Minibinder variants against Tenacibaculum arginyl-tRNA synthetase

The target is arginyl-tRNA synthetase from Tenacibaculum, possibly a single domain of it.

Target sequence: MLFNITYTDKDDLAEINSLVGKPISFIQSLRLRGVGSGRMIVEEVSANLQKILTKVNELDYGSIELRPNGVIVYITKQMRRFCLVVPYYKLVVFNDTFFSIHSDNSFIRFRKDIKFKENKKFIDKMMNLKGVKTQNHFL

Starting binder: SFEYLNAAELEEVVSLMPEPLQKYLREKENVGEAEKVFRELGEAYIKVRIDMTLDQFIEAYARYVQQ

Here is the predicted structure of the unmutated complex.
């Protein structure tokens, strides 16, 4: 589910927290050695997201934040900021020629440049959380 | 919001910091002053966490306190 977060909206924040949980605390972030990815260049987004994000002739950057029950994929485009909110049970990750996050019919595809390898520990953390959380969803 | 830390919890989190920041935190007069620094760090990190990793933030702050 995509949100425009350029300005704070309490109802949107509450909905985001209901989908993926509240932010992991600073102390827990320290214990985990961080819960955010480094910045990545956005190579492509799905057609449904492209309508909302409006293509421009600039480099777009994104990052990923871990939440207890999913991830938030942030995209900064000019003066606007968006996030795609993805519960772990909807999260599909491709890590081949590109690094892509999929949720339902939406995807965000990141370029794997020289700096991308700095995200290996973050990706391992994300895949571990996804594995643990989706294995427990039988109830 | 930032929770109270006892001395053992504070030592745990101080030990995770780069050495310049460990020295800076251990120079505080008491647990309350060190805890205040951690609260301020947490509040600052929340504002920037979309744009930088925790490691990048902590390293930048460590360089700042050396100045």
């Amino acid at each position: 589910m995509l949100f425009n977060i350029t300005y704070t909206d309490k109802d949107d924040l509450a909905e985001i927290n209901s989908l993926v949980g509240k932010p992991i605390s600073f102390i827990q972030s320290l214990r985990l050695r961080g819960v955010g990815s480094g910045r990545m260049i956005v190579e492509e987004v799905s057609a449904n997201l492209q309508k909302i994000l409006t293509k421009v002739n600039e480099l777009d950057y994104g990052s990923i934040e871990l939440r207890p029950n999913g991830v938030i994929v942030y995209i900064t485009k000019q003066m606007r900021r968006f996030c795609l909110v993805v519960p772990y049970y909807k999260l599909v990750v491709f890590n081949d020629t590109f690094f892509s996050i999929h949720s339902d019919n939406s995807f965000i595809r990141f370029r794997k440049d020289i700096k991308f390898k700095e995200n290996k520990k973050f990706i391992d953390k994300m895949m571990n959380l996804k594995g643990v959380k989706t294995q427990n969803h039988f109830l | 919001s930032f929770e109270y830390l006892n001395a053992a919890e504070l030592e745990e989190v101080v030990s995770l910091m780069p050495e310049p920041l460990q020295k800076y935190l251990r120079e505080k007069e008491n647990v309350g002053e060190a805890e205040k620094v951690f609260r301020e760090l947490g509040e600052a990190y929340i504002k920037v966490r979309i744009d930088m990793t925790l490691d990048q933030f902590i390293e930048a702050y460590a360089r700042y306190v050396q100045q």

All structures and binding outcomes here come from computation, and none is measured in an experiment.

Step 1. With p.Ile58Leu, in binder helix 4, the predicted association with the target improves greatly. Ile58 rests against target Phe26, whereas Leu58 only grazes target Leu30, and binder Phe38 gains a contact with target Ile27. The two side chains are equal in size, so shape or leucine's greater ease in a helix may be responsible. This variant becomes the template, the best design so far, on which the next swap is made.

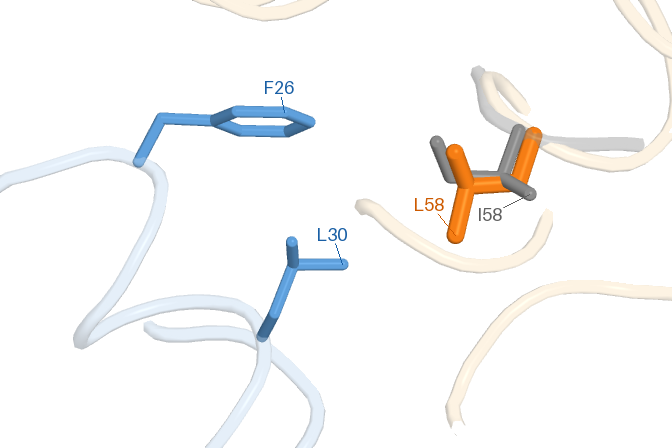
The p.Ile58Leu swap beside target Phe26 and Leu30, with the old side chain in gray, the new one in orange and target residues in blue. Only one of the repeated predictions is pictured each time, with dashes for its possible hydrogen bonds; the description keeps to bonds found in a majority of the models.

Step 2. Provided p.Phe38Leu is present in helix 3, the binder's hold is expected to tighten. The phenylalanine covers target Phe26, Ile27 and Leu30, while the smaller leucine just brushes Phe26. Binder Val13 picks up target Ile27, and binder Arg49 stops packing against target Glu65. A smaller nonpolar group may let its neighbours settle around the target helix, though the contacts alone do not explain the gain. The swap joins the template.

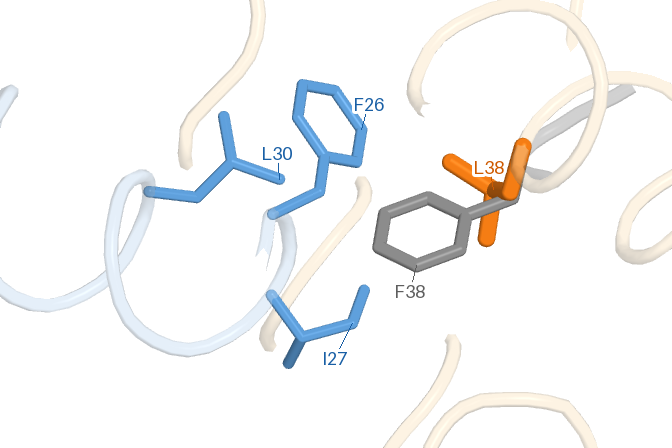
The p.Phe38Leu swap with target Phe26, Ile27 and Leu30.

Step 3. Should p.Ile50Glu be adopted in helix 3, the target is predicted to be held much more weakly. Ile50 lies against target Tyr74 and Arg81 and makes a backbone hydrogen bond to target Ser63. Glu50 keeps Tyr74 and forms a salt bridge with Arg81, but loses the hydrogen bond. The charge pair apparently cannot replace the fit of a nonpolar side chain against these strands. The template keeps Ile50.

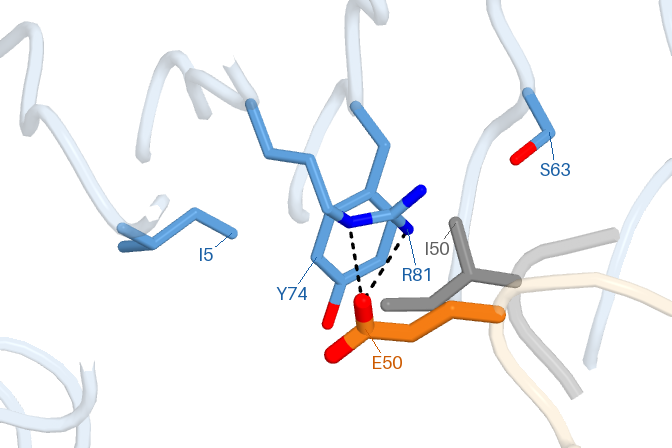
The p.Ile50Glu swap among target Ile5, Ser63, Tyr74 and Arg81.

Step 4. With p.Leu38Asn and p.Leu41Glu in helix 3 and p.Gln56Asp in helix 4, the modelled association deteriorates sharply. In the template, Leu41 sits against target Phe26, Leu38 brushes it and Gln56 has no lasting partner on the target. The variant cannot be placed reliably, so its contacts are unknown. Polar groups beside the aromatic ring are a plausible cause, but the three effects cannot be separated. None of the swaps is kept.

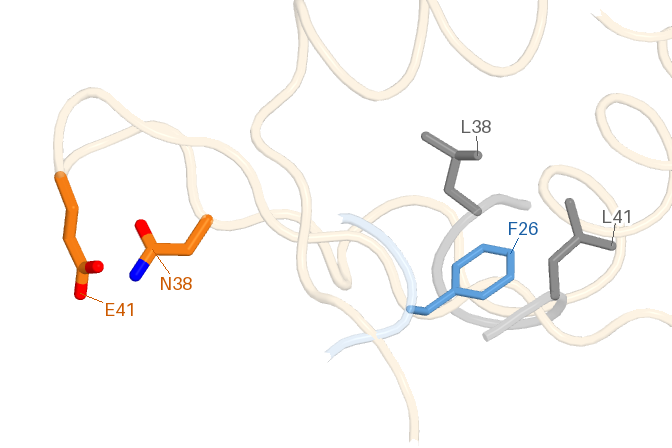
The p.Leu41Glu and p.Leu38Asn swaps near target Phe26, laid onto the template's pose.

Step 5. Provided helix 3 carries p.Leu41Met, the computed hold on the target tightens. Both side chains meet target Phe26, but now binder Phe57 also reaches that ring and binder Leu58 settles against target Leu30. Methionine is unbranched and flexible, which may let this hydrophobic cluster close more snugly. Met41 enters the template.

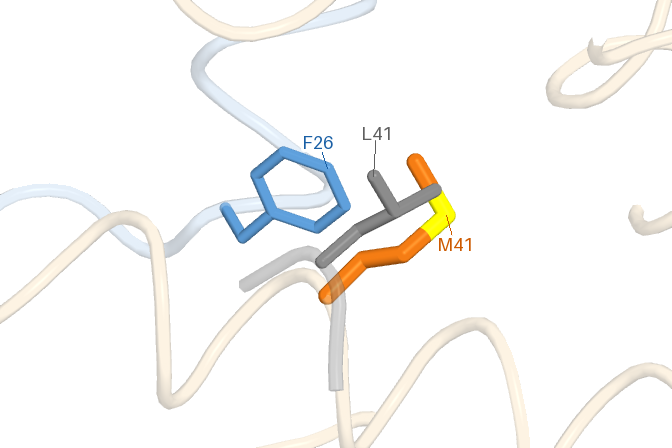
The p.Leu41Met swap next to target Phe26.

Step 6. Should p.Leu10Ile in helix 1 be adopted along with p.Glu35Asn and p.Ile46Asp in helix 3, the target is expected to be held more tightly. None of these positions touches the target consistently, before or after. Elsewhere, binder Leu16 gains target Arg33 and binder Leu38 gains target Ile27, which binder Val13 releases. Binder Arg49 forms a hydrogen bond to the backbone of target Ile24 and is no longer near the like charge of target Arg67. The benefit looks indirect and cannot be assigned to one swap. All three are carried forward.

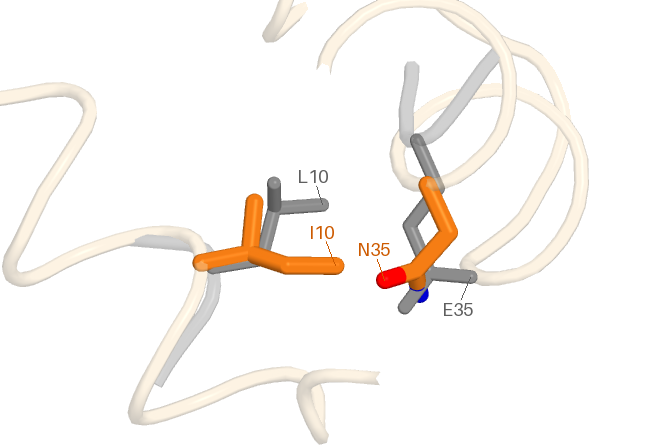
The p.Leu10Ile and p.Glu35Asn swaps, with no target residue near enough to draw.

Step 7. With p.Glu3His, in the binder's N-terminal loop, the predicted association stays about the same. Glu3 hydrogen-bonds to target Ser25 and leans on target Ile27, while His3 makes no persistent contact. Those interactions therefore seem to contribute little, as is common for a mobile chain end. The template is unchanged.

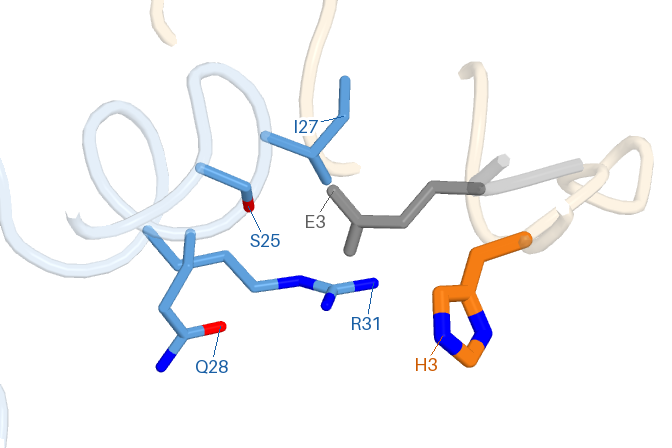
The p.Glu3His swap with target Ser25, Ile27, Gln28 and Arg31.

Step 8. Provided p.Leu16Met, p.Leu38Asn and p.Phe57Gln are present, in helices 1, 3 and 4 respectively, the modelled hold loosens greatly. Beforehand, Leu16 meets target Leu30 and Arg33, Leu38 meets target Ile27 and Phe57 meets target Phe26. Afterwards, no dependable arrangement of the complex emerges. Two amides facing a nonpolar patch are probably costly, and Asn38 recurs from step 4, but it is never tested alone. The swaps are dropped.

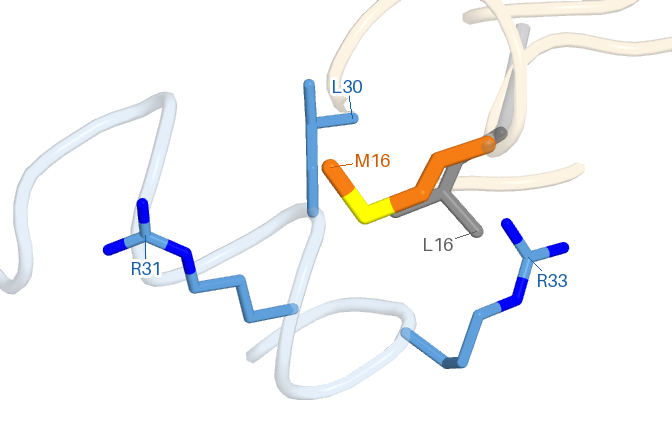
The p.Leu16Met swap beside target Leu30, Arg31 and Arg33.

Step 9. Should the binder take on p.Leu5Phe in its N-terminal loop, p.Gly42Ser in helix 3 and p.Leu54Gln in helix 4, the target is predicted to be held far more weakly. Phe5 retains target Ile27, and Ser42 presses on target Phe26, which the glycine hardly reaches. Leu54 spans target Phe26, Ser29, Leu30 and Gly34; Gln54 keeps the last two and hydrogen-bonds to Ser29, but gives up Phe26. Binder Arg49 gains target Pro23, while binder Glu3 loses its contacts and binder Met17 loses target Leu30. A polar group at so central a site as 54 is one possible cause, though no swap is isolated. The template stands.

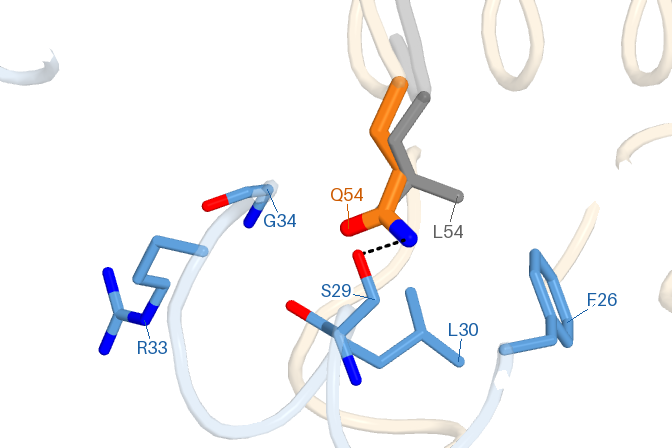
The p.Leu54Gln swap among target Phe26, Ser29, Leu30, Arg33 and Gly34.

Step 10. With p.Glu3Arg, the computed association seems to hold. The loop residue leaves target Ser25 and Ile27 and brings its positive charge near target Arg31, while binder Phe2 comes into contact with Ile27. Water may screen the repulsion, or the new packing may offset it. The template retains Glu3.

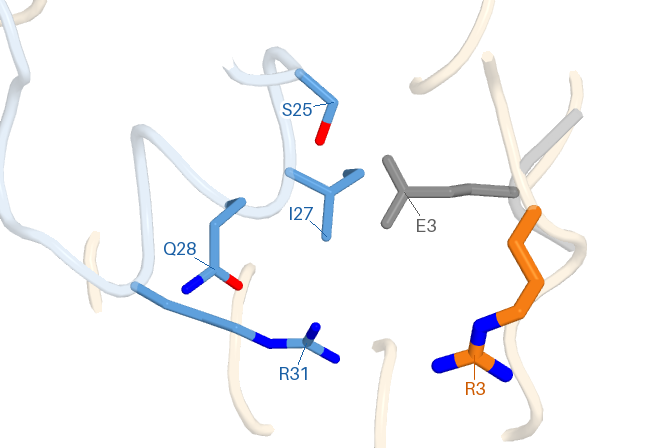
The p.Glu3Arg swap near target Ser25, Ile27, Gln28 and Arg31.

Step 11. Provided p.Glu3Phe is present, the binder's hold is expected to remain much as it is. The ring keeps the contact with target Ile27 but cannot supply the hydrogen bond to target Ser25. Binder Leu16 and Leu38 lose target Arg33 and Ile27, respectively. Extra nonpolar surface in this loop seems to bring no net benefit, and the swap is not kept.

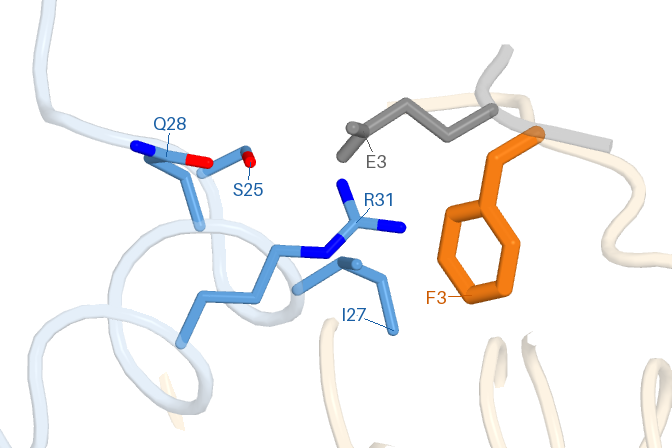
The p.Glu3Phe swap beside target Ser25, Ile27, Gln28 and Arg31.

Step 12. Should p.Met41Asp be adopted in helix 3, the modelled grip on the target becomes far weaker. Met41 lies against target Phe26, whereas the aspartate variant has no trustworthy placement on the target. A short, charged side chain is expensive to strip of water and offers the ring little surface. This single swap supports the inference that position 41 needs to be nonpolar, in keeping with step 4. Met41 stays.

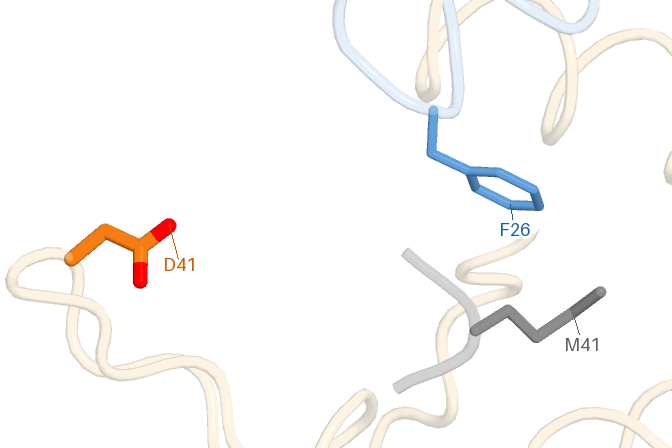
The p.Met41Asp swap near target Phe26, laid onto the template's pose.

Step 13. With p.Leu58Ile, which restores the starting residue in helix 4, the predicted association deteriorates. Both isomers touch target Phe26 and Leu30, so the contacts do not account for the difference. The direction agrees with step 1, suggesting that branching close to the backbone suits this helical site less well. The template keeps Leu58.

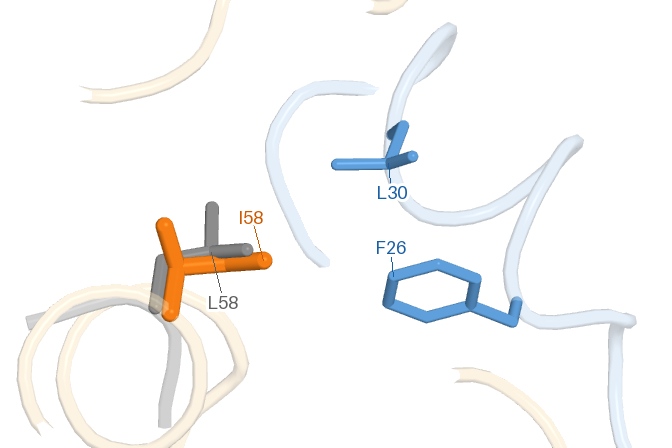
The p.Leu58Ile swap with target Phe26 and Leu30.

Step 14. Provided the N-terminal loop carries p.Glu3Tyr, the computed hold is about unchanged. Tyr3 rests on target Ile27 without the glutamate's hydrogen bond to target Ser25. As with histidine, arginine and phenylalanine, that bond appears dispensable. Glu3 remains in the template.

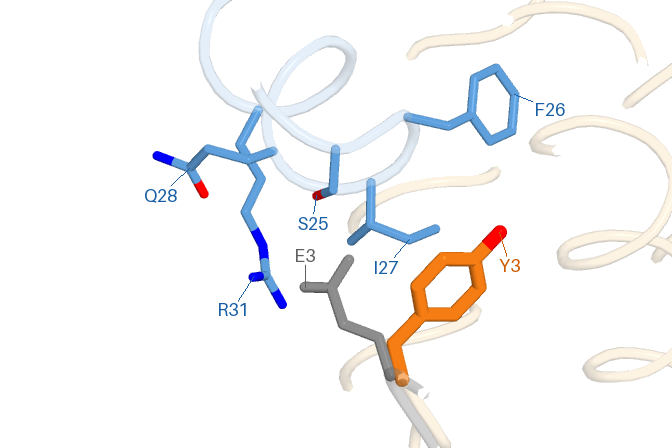
The p.Glu3Tyr swap among target Ser25, Phe26, Ile27, Gln28 and Arg31.

Step 15. Should p.Ile50Trp be adopted in helix 3, the target is expected to be held much more weakly. Tryptophan meets target Tyr74 and Arg81, as isoleucine does, but the salt bridge from binder Asp51 to Arg81 disappears. The bulky ring may disturb that neighbouring pair, which suggests that size matters here as well as nonpolar character. The swap is discarded.

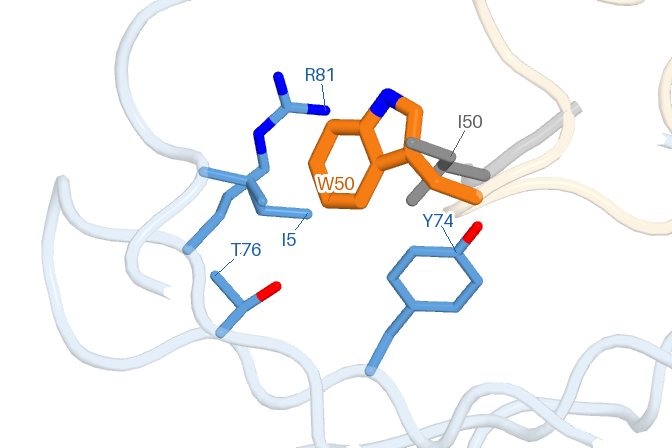
The p.Ile50Trp swap with target Ile5, Tyr74, Thr76 and Arg81.

Step 16. With p.Glu9Ile and p.Glu12Asp in helix 1 and p.Tyr45Leu in helix 3, the modelled association deteriorates greatly. Binder position 9 only skims target Arg31 in either form. The shorter Asp12 loses the salt bridge from Glu12 to that arginine, while Leu45 still meets target Phe26 as the tyrosine does. The binder shifts on the target, its Glu3 leaving target Ser25 and Ile27 and its Leu16 leaving target Arg33. The lost charge pair and the smaller side chain at 45 could both contribute, but neither is tested separately. The template stays as it is.

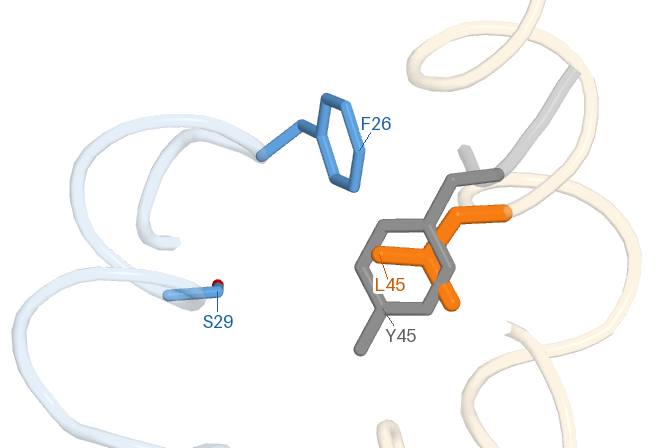
The p.Tyr45Leu swap beside target Phe26 and Ser29.

Step 17. Provided p.Ile50Gly is present in helix 3, the predicted hold loosens. Glycine gives up the packing against target Tyr74 and Arg81 and makes backbone hydrogen bonds to target Ser63 and Arg81. These may compensate in part, since the loss is smaller than with glutamate or tryptophan. Having no side chain here seems less harmful than having an ill-fitting one. Ile50 is retained.

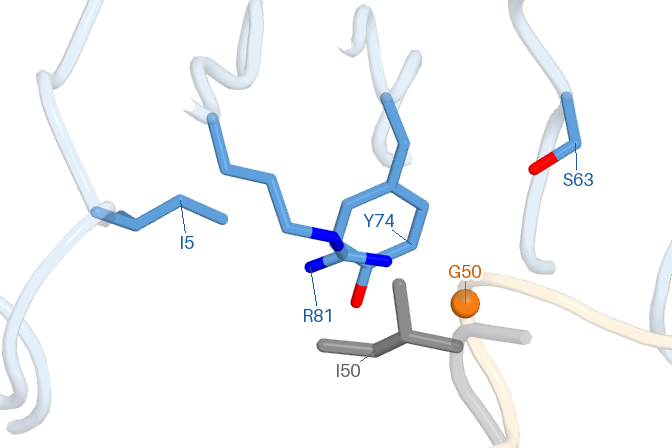
The p.Ile50Gly swap among target Ile5, Ser63, Tyr74 and Arg81.

The best design overall is the template from step 6, carrying p.Leu10Ile, p.Glu35Asn, p.Phe38Leu, p.Leu41Met, p.Ile46Asp and p.Ile58Leu. It is predicted to bind far better than the starting binder, and its interface is modelled with confidence.

Final binder: SFEYLNAAEIEEVVSLMPEPLQKYLREKENVGEANKVLREMGEAYDKVRIDMTLDQFLEAYARYVQQ

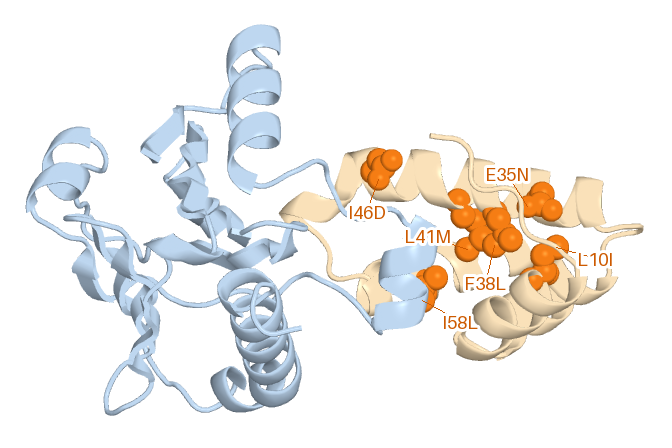
The whole final complex, with the target in pale blue, the binder in pale orange and side chains that differ from the start as orange spheres.

The predictions favor a nonpolar cradle around target Phe26, Ile27 and Leu30. Binder Met41, Tyr45, Leu54, Phe57 and Leu58 surround Phe26; binder Leu5 and Leu38 meet Ile27; and binder Leu16, Met17, Leu54 and Leu58 cover Leu30. Shape counts within this group, with leucine preferred over phenylalanine at 38, methionine over leucine at 41 and leucine over isoleucine at 58. Against target Tyr74 and Arg81, the preferred residue at 50 is the medium-sized, nonpolar isoleucine. The favored design also keeps salt bridges from binder Glu12, Arg49 and Asp51 to target Arg31, Glu65 and Arg81, respectively, while binder position 3 tolerates varied chemistry.

The predictions argue against aspartate at binder position 41 and against glutamate, tryptophan or glycine at 50. Less certainly, because the evidence comes from combined swaps, they also disfavor polar residues at 38, 54 and 57 and shorter side chains at 12 and 45.